Researcher: The target is a PIN domain-containing protein from Candidatus Collierbacteria.

Target sequence: MVADKQLEFIVDSSVFIAYLLPDETLPHSITSVINKFIKNQADFIAPTILKYEIGNALKSSVKQKRVEAAEALEIFETFLEFPIHFLSPNYSKTLQLSIQHNLTFYDASYLCLAQEKKVKLLTLDKKLLACLPK

Starting nanobody, numbered sequentially along the chain: QVQLVESGGGLVQAGGSLRLSCAASGFTDSVWRMEWYRQAPGKEREGVASIWGFGHGTRYADSVKGRFTISRDNAKNTVYLQMNSLKPEDTAVYYCNVLLRVPRRGLASYWGQGTQVTVSA

Folding the sequences together gives this model.
């Protein structure tokens, strides 16, 4: 055999935050995919803004007293070690999707990447879920 | 090389108690999280309780809140699940899971073989 084809997913910050934070739960279907990623049986793809979204969400979690500052740093360092493939979407198409679906530009970047790569988008964000094909 | 040794399962009458243990060994990486899952016959595996390797974070499924308590002994890398006021619906195979923080990989996940808990009416 020459090479194995990996499963690929676009994954947004909502999924990572729910997985990484102590006070969050995940649907079984998403937990199953994350388990494959941890076992190196799936690849995760994201736009580069994911790092900033995770950092901001962790900072907010400290403010809300969901985690201590030292815990948030540990979580962020662990996230940064994940072998995520960071790509840039077509930014003009991202803006078009943002306007069409009334999404933030950041949320639309995930949708745009998923469309460009023809890869499933994993998200817990209800607005983003409503934009996915049925 | 990573080993999870589960114990404490068995048969118990409704209203009774059991204490499950899961000892994790065979690694030098820090424990990120330890969890209990269960799978009842004909049902999907579900999370029961989680405890983080740092801080004091714990999480419980709604169906077990107030009856089950997760705790751990960091020195032994052992997690416990105290199950009180057991109901027949708690009947399942209970699985231990450990997530290790691994440099350049993020997390690595390891599962135990499971231990049967049977709650008779």
């Amino acid at each position: 055999m020459v090479a194995d084809k990996q499963l690929e997913f676009i994954v947004d910050s909502s999924v990572f935050i729910a997985y990484l934070l102590p006070d969050e739960t995940l649907p079984h279907s998403i937990t199953s995919v994350i388990n494959k990623f941890i076992k190196n049986q799936a690849d995760f793809i994201a736009p580069t803004i994911l790092k900033y979204e995770i950092g901001n969400a962790l900072k907010s979690s400290v403010k809300q007293k969901r985690v201590e500052a030292a815990e948030a740093l540990e979580i962020f360092e662990t996230f940064l070690e994940f072998p995520i493939h960071f790509l840039s979407p077509n930014y003009s198409k991202t803006l078009q999707l943002s306007i069409q679906h009334n999404l933030t530009f950041y949320d639309a970047s995930y949708l745009c990447l998923a469309q460009e790569k023809k890869v499933k988008l994993l998200t817990l964000d209800k607005k983003l879920l409503a934009c996915l094909p049925k | 090389q990573v080993q999870l040794v589960e114990s404490g399962g068995g048969l118990v009458q409704a209203g009774g108690s059991l204490r499950l243990s899961c000892a994790a060994s065979g690694f030098t990486d820090s424990v990120w999280r330890m969890e209990w899952y269960r799978q009842a016959p004909g049902k999907e595996r579900e999370g029961v309780a989680s405890i983080w390797g740092f801080g004091h974070g714990t999480r419980y499924a709604d169906s077990v809140k107030g009856r089950f308590t997760i705790s751990r002994d960091n020195a032994k890398n052992t997690v416990y699940l105290q199950m009180n006021s057991l109901k027949p619906e708690d009947t399942a195979v209970y699985y231990c899971n450990v997530l290790l923080r691994v440099p350049r990989r993020g997390l690595a996940s390891y599962w135990g073989q499971g231990t049967q808990v049977t709650v008779s009416a």

Modeller: Every structure and every shift in binding described here is a computed prediction, not a measurement.

Researcher: The first step is L107W, in the binder's CDR3. What happens?

Modeller: The variant is predicted to bind far more weakly. The leucine rests against the target's T78 and F82, whereas with tryptophan the binder cannot be placed reliably. The double ring may be too large for that space.

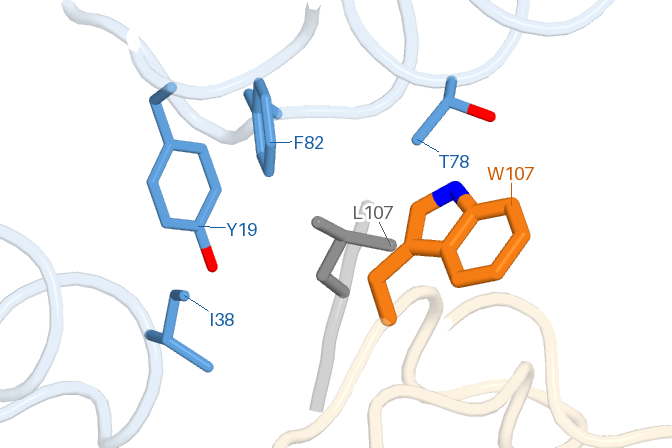
L107W, overlaid on the parent's pose, with the old side chain gray, the new one orange and target residues Y19, I38, T78 and F82 blue. Throughout, dashed lines are the polar contacts of just the one model drawn; the description keeps to bonds found in a majority of the models.

Researcher: What about R101N with R105P, in the same loop?

Modeller: That pair is predicted to bind much more weakly. In the parent, R101 forms salt bridges with target E74 and E77 and a hydrogen bond to T78, while R105 hydrogen-bonds to the backbone of target I38. The variant has no dependable pose, and either the lost charges or the rigid proline could be responsible.

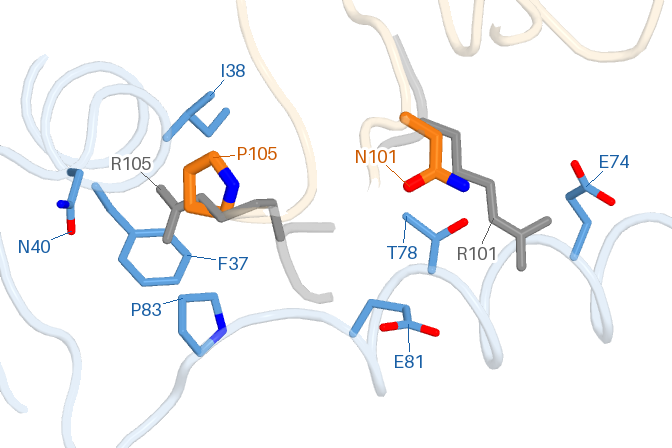
R101N and R105P on the parent's pose, with target I38, N40, E74 and T78.

Researcher: And P103L with G106T, also in CDR3?

Modeller: Predicted binding is far weaker. P103 only grazes target E81, and G106 brushes T78, E81 and F82, yet replacing both leaves no credible complex. Proline restricts a backbone and glycine frees it, so these residues may matter through the loop's shape.

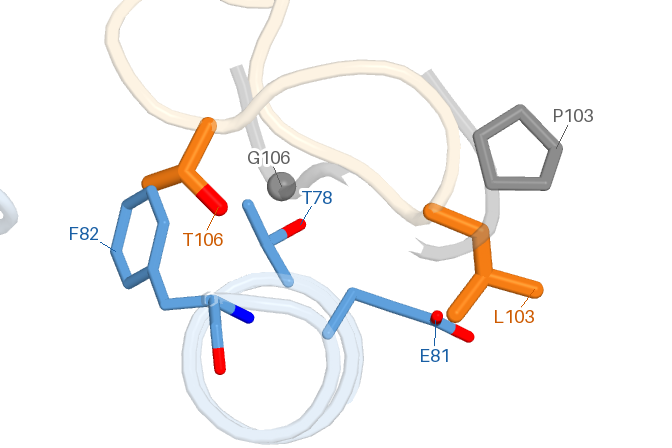
P103L and G106T on the parent's pose, beside target T78, E81 and F82.

Researcher: What does G106P do alone?

Modeller: It is predicted to bind much more weakly. Where glycine made only light contact, proline lies against target F37, I38 and P83. But hydrogen bonds disappear from binder W52, R104 and R105 to target L20, E81 and I38, respectively. The new packing seems a poor trade for them.

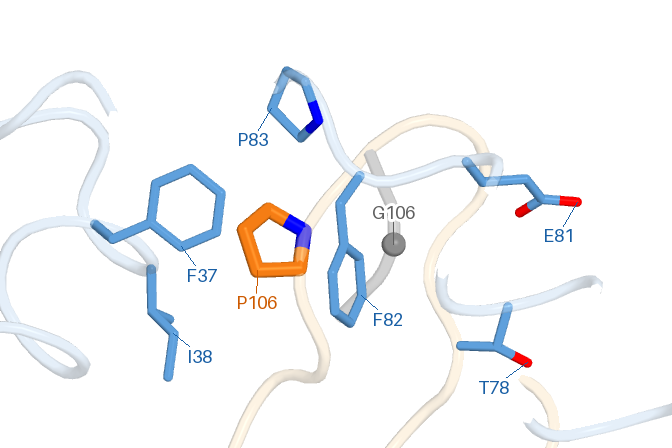
G106P among target F37, I38, E81, F82 and P83.

Researcher: How does R101Q fare with S109Y, further along CDR3?

Modeller: This variant is expected to bind far more weakly, and its placement is uncertain. Glutamine can hydrogen-bond but cannot replace the salt bridges to target E74 and E77. Tyrosine also adds bulk where serine just reaches target I38, so the blame cannot be assigned.

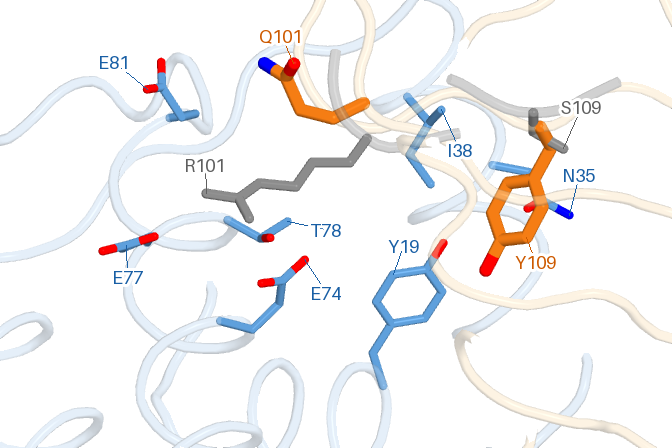
R101Q and S109Y on the parent's pose, with target Y19, I38, E74 and E77.

Researcher: And R101P by itself?

Modeller: Much weaker binding is predicted, with no trustworthy pose. Proline offers neither the charge that meets target E74 and E77 nor a hydrogen-bond donor for T78. This isolates position 101 as sensitive, though proline could also distort the loop.

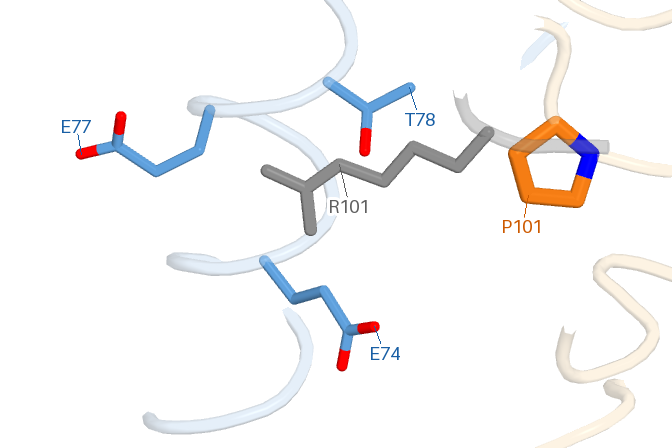
R101P beside target E74, E77 and T78.

Researcher: Next is L99I with R101Y, both in CDR3.

Modeller: The design is predicted to bind far more weakly, and no convincing complex emerges. L99 lightly touches target Y19 and I38, and isoleucine keeps its hydrophobic character in another shape. Neutral tyrosine facing the target's glutamates is the likelier problem, but the pairing leaves that open.

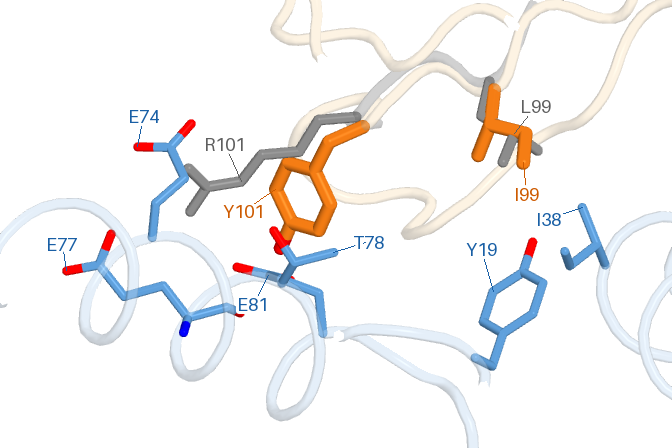
L99I and R101Y on the parent's pose, with target Y19, I38, E74 and E77.

Researcher: What about G53S, in CDR2?

Modeller: It is predicted to bind more tightly and becomes the parent. Neither glycine nor serine holds a steady target contact, so the effect appears indirect. Binder W32, in CDR1, gains packing against target L20 and a hydrogen bond to T78, while giving up packing against E74. Framework Y37 gains a hydrogen bond to target N35, and binder R105 loses its hold on target I38 and N40. Serine may steady CDR2, though the contacts do not establish that.

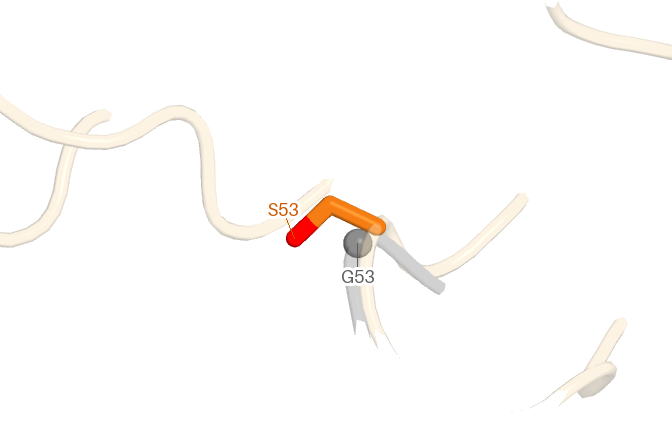
G53S, with no target residue near enough to draw.

Researcher: On that parent, what does L107M do?

Modeller: The methionine variant is predicted to bind more weakly, so leucine stays. It keeps the contacts with target T78 and F82 and adds Y19, but binder W32 loses its hydrogen bond to T78 and returns to lying against E74. An extra contact in one place may cost a more useful one nearby.

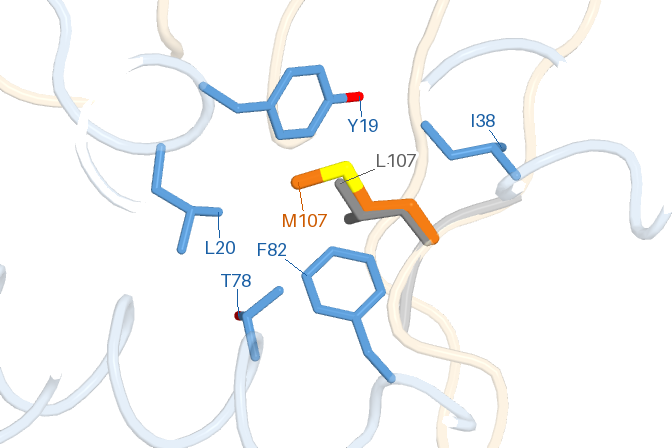
L107M with target Y19, T78 and F82.

Researcher: And G55S in CDR2, together with R101Y?

Modeller: Binding is predicted to be much weaker. In this parent, the backbone of G55 hydrogen-bonds to target E71, and R101 forms salt bridges with target E74 and E81. The variant has no reliable pose. Lost charge is again a plausible cause, although the serine may contribute.

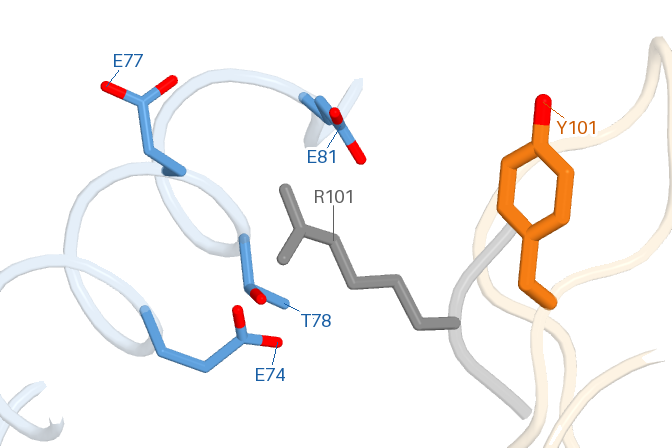
R101Y on the parent's pose, near target E74, E77, T78 and E81.

Researcher: What comes of R105S?

Modeller: It is predicted to bind far more weakly. R105 now only skims target I38, E81, F82 and P83, yet with serine the binder's placement becomes uncertain. Those contacts do not explain so large a loss; longer-range attraction to the target's acidic residues is one possibility.

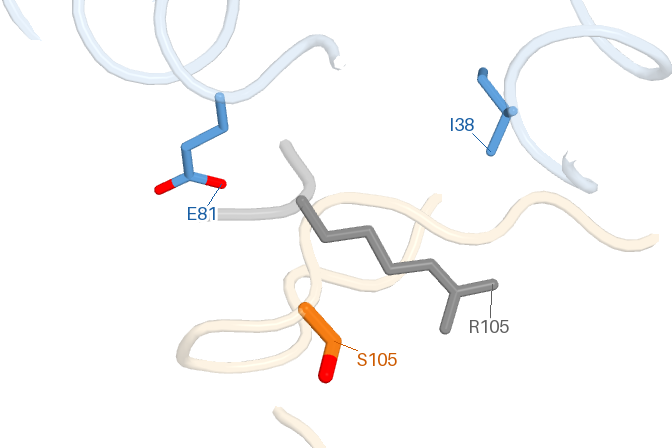
R105S beside target I38 and E81.

Researcher: How about L99T with A108I, in CDR3?

Modeller: The prediction is for much weaker binding, without a dependable complex. L99 makes glancing contact with target Y19 and I38, and A108 with I38. Both replacements branch close to the backbone and might disturb the loop, but their effects cannot be separated.

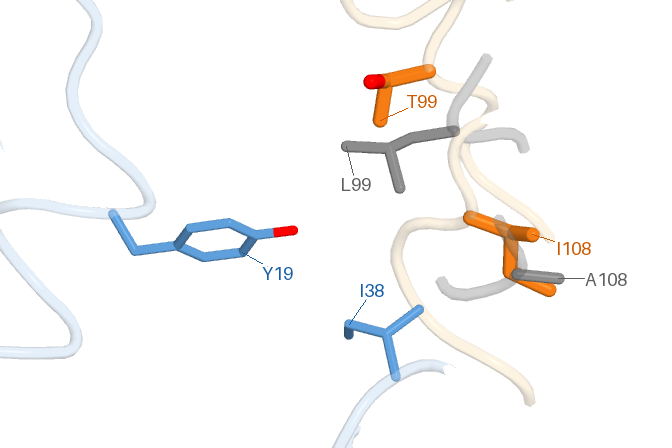
L99T and A108I with target Y19 and I38.

Researcher: And R101K with S109A?

Modeller: This design is predicted to bind more tightly, and both changes join G53S in the parent. Lysine keeps the salt bridge to target E74, without arginine's bridge to E81 or its packing against E77. Alanine grazes target I38 as serine did, and binder Y37 loses its hydrogen bond to target N35. Retaining positive charge distinguishes lysine from the earlier replacements at 101, but the contacts do not explain the gain, and neither change can take sole credit.

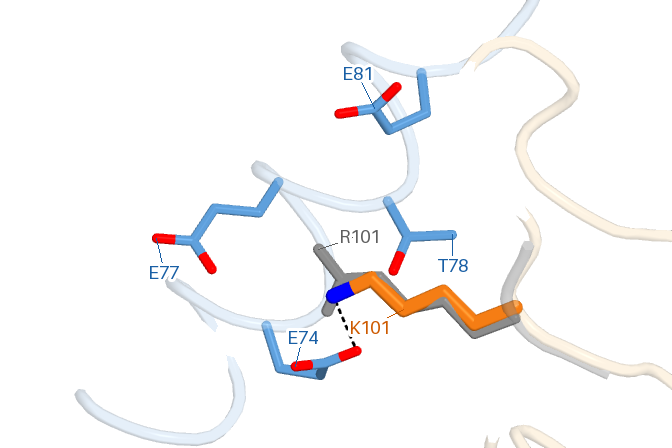
R101K with target E74, E77, T78 and E81.

Researcher: What about F54R in CDR2, with G106I?

Modeller: Together they give far weaker predicted binding and no credible pose. F54 lies across target E71, E74 and I75, while G106 now shares a backbone-to-backbone hydrogen bond with target E81. Despite the nearby glutamates, arginine may be a poor substitute for the ring's flat, nonpolar surface, and isoleucine may strain the loop at 106.

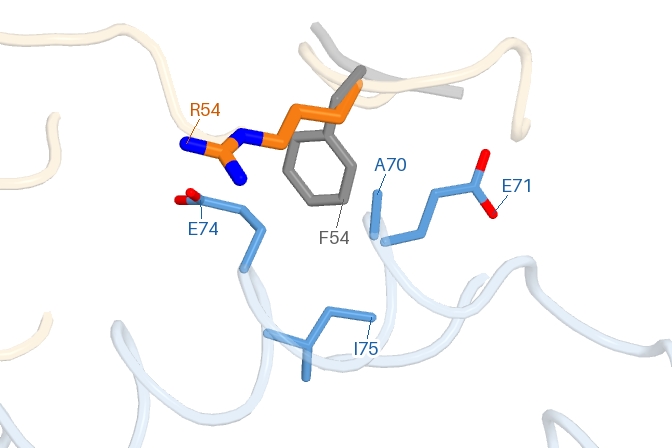
F54R on the parent's pose, beside target A70, E71, E74 and I75.

Researcher: The next step pairs L99V with A109I.

Modeller: It is predicted to bind about as tightly as the parent, which is kept. Valine loses leucine's faint contact with target Y19, while isoleucine settles against Y19 in place of alanine's light touch on I38. The pose shifts: binder R33 moves its hydrogen bond from the backbone of target Y19 to that of L20 and meets P22, and binder W52 reaches target I75. Binder W32 loses its packing against target L20 and its hydrogen bond to E74. Gains and losses appear to cancel.

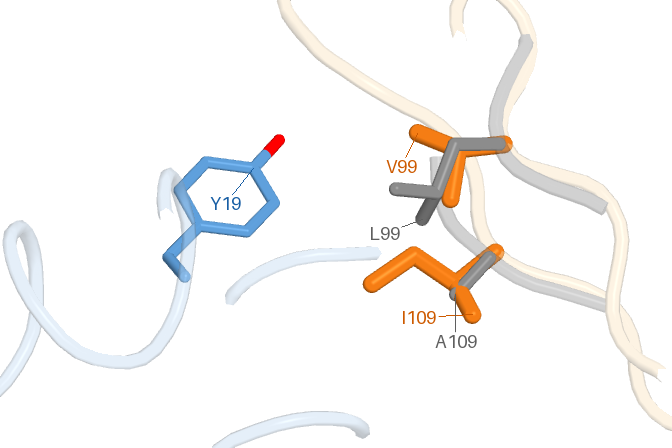
L99V and A109I near target Y19, with the parent overlaid on the new pose.

Researcher: And L99P alone?

Modeller: Proline there is predicted to make the nanobody bind much more weakly, with no reliable placement. Leucine hardly reaches target Y19, so losing that contact seems insufficient. More probably, proline's constrained backbone and missing amide hydrogen disrupt the base of CDR3.

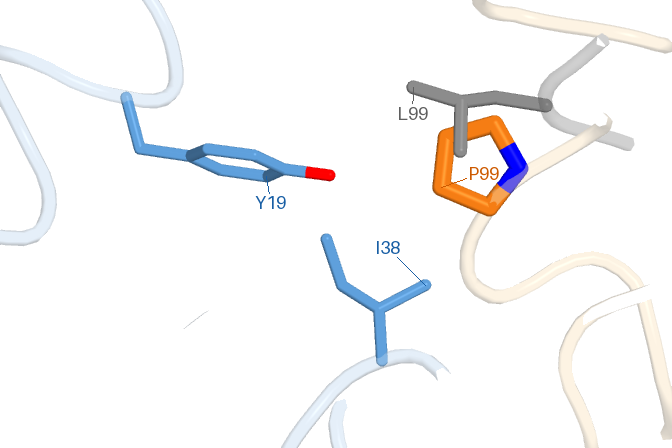
L99P with target Y19 and I38.

Researcher: What happens with F54L and, in CDR3, R104L?

Modeller: The pair is predicted to bind far more weakly. L54 still meets target E71 and E74 but no longer I75, while position 104 keeps its backbone hydrogen bond to target E81. Hydrogen bonds vanish from binder W32 to target E74 and T78, and from binder E44 to target H28. New ones from binder Y37 and G55 to target N35 and E71, and packing of binder R59 against target L26, apparently do not compensate. The lost ring, the lost charge or both could matter.

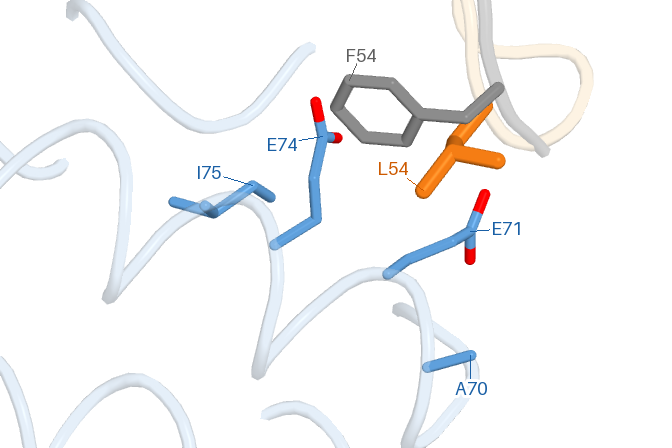
F54L beside target A70, E71, E74 and I75.

Researcher: And G55L with G106E?

Modeller: Much weaker binding is expected, and the pose is unresolved. In the parent, G55 just brushes target E71, and G106 bonds to the backbone of target E81. Both changes remove glycine's flexibility, and the new glutamate could also be repelled by E81.

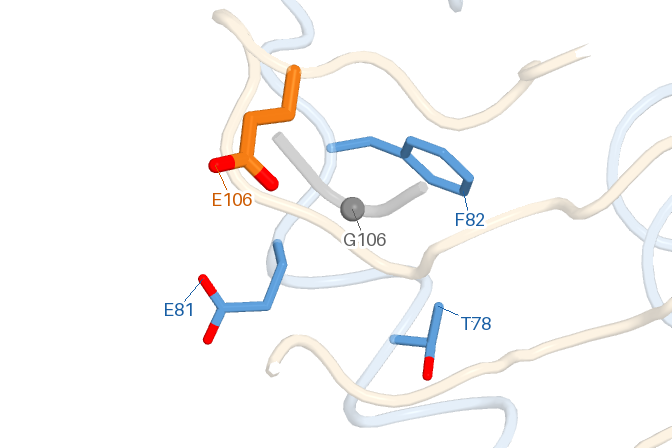
G106E on the parent's pose, with target T78, E81 and F82.

Researcher: Which design comes out best overall?

Modeller: The one carrying G53S, R101K and S109A. It is predicted to bind more tightly than the starting nanobody, with moderate confidence in the modelled interface.

Its sequence is: QVQLVESGGGLVQAGGSLRLSCAASGFTDSVWRMEWYRQAPGKEREGVASIWSFGHGTRYADSVKGRFTISRDNAKNTVYLQMNSLKPEDTAVYYCNVLLKVPRRGLAAYWGQGTQVTVSA

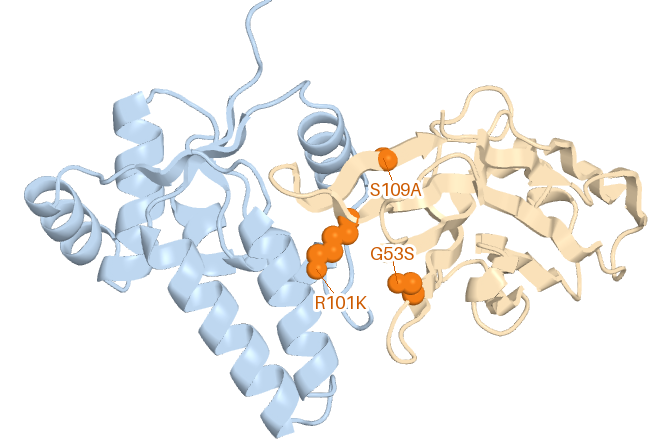
The whole final complex, with the target pale blue, the binder pale orange and the side chains from G53S, R101K and S109A as orange spheres.

Researcher: So what does this target want from a binder?

Modeller: The predictions favor aromatic side chains against two neighboring stretches of the target. Binder W32 spans target L20, I75 and T78 and hydrogen-bonds to E74 and T78, binder W52 covers target L20 through P22, and binder F54 lies over target E71, E74 and I75. Around them, binder R33, W52 and R59 hydrogen-bond to the target backbone between A18 and E24, and framework E44 meets target H28. Of these binder positions only 54 is varied, so the case for the others rests on modelled contacts.

In CDR3, they favor a positive side chain at 101 facing target E74, arginine over serine at 105, and leucine over methionine or tryptophan at 107, against target Y19, T78 and F82. The backbone of binder residues 104 to 106 holds target E81, with glycine the best-supported choice at 106. Serine is preferred to glycine at 53, even without a steady contact. The predictions argue against proline at 99, 101 or 106, against removing CDR3's positive charges and, on the evidence of paired changes only, against replacing F54 or G55.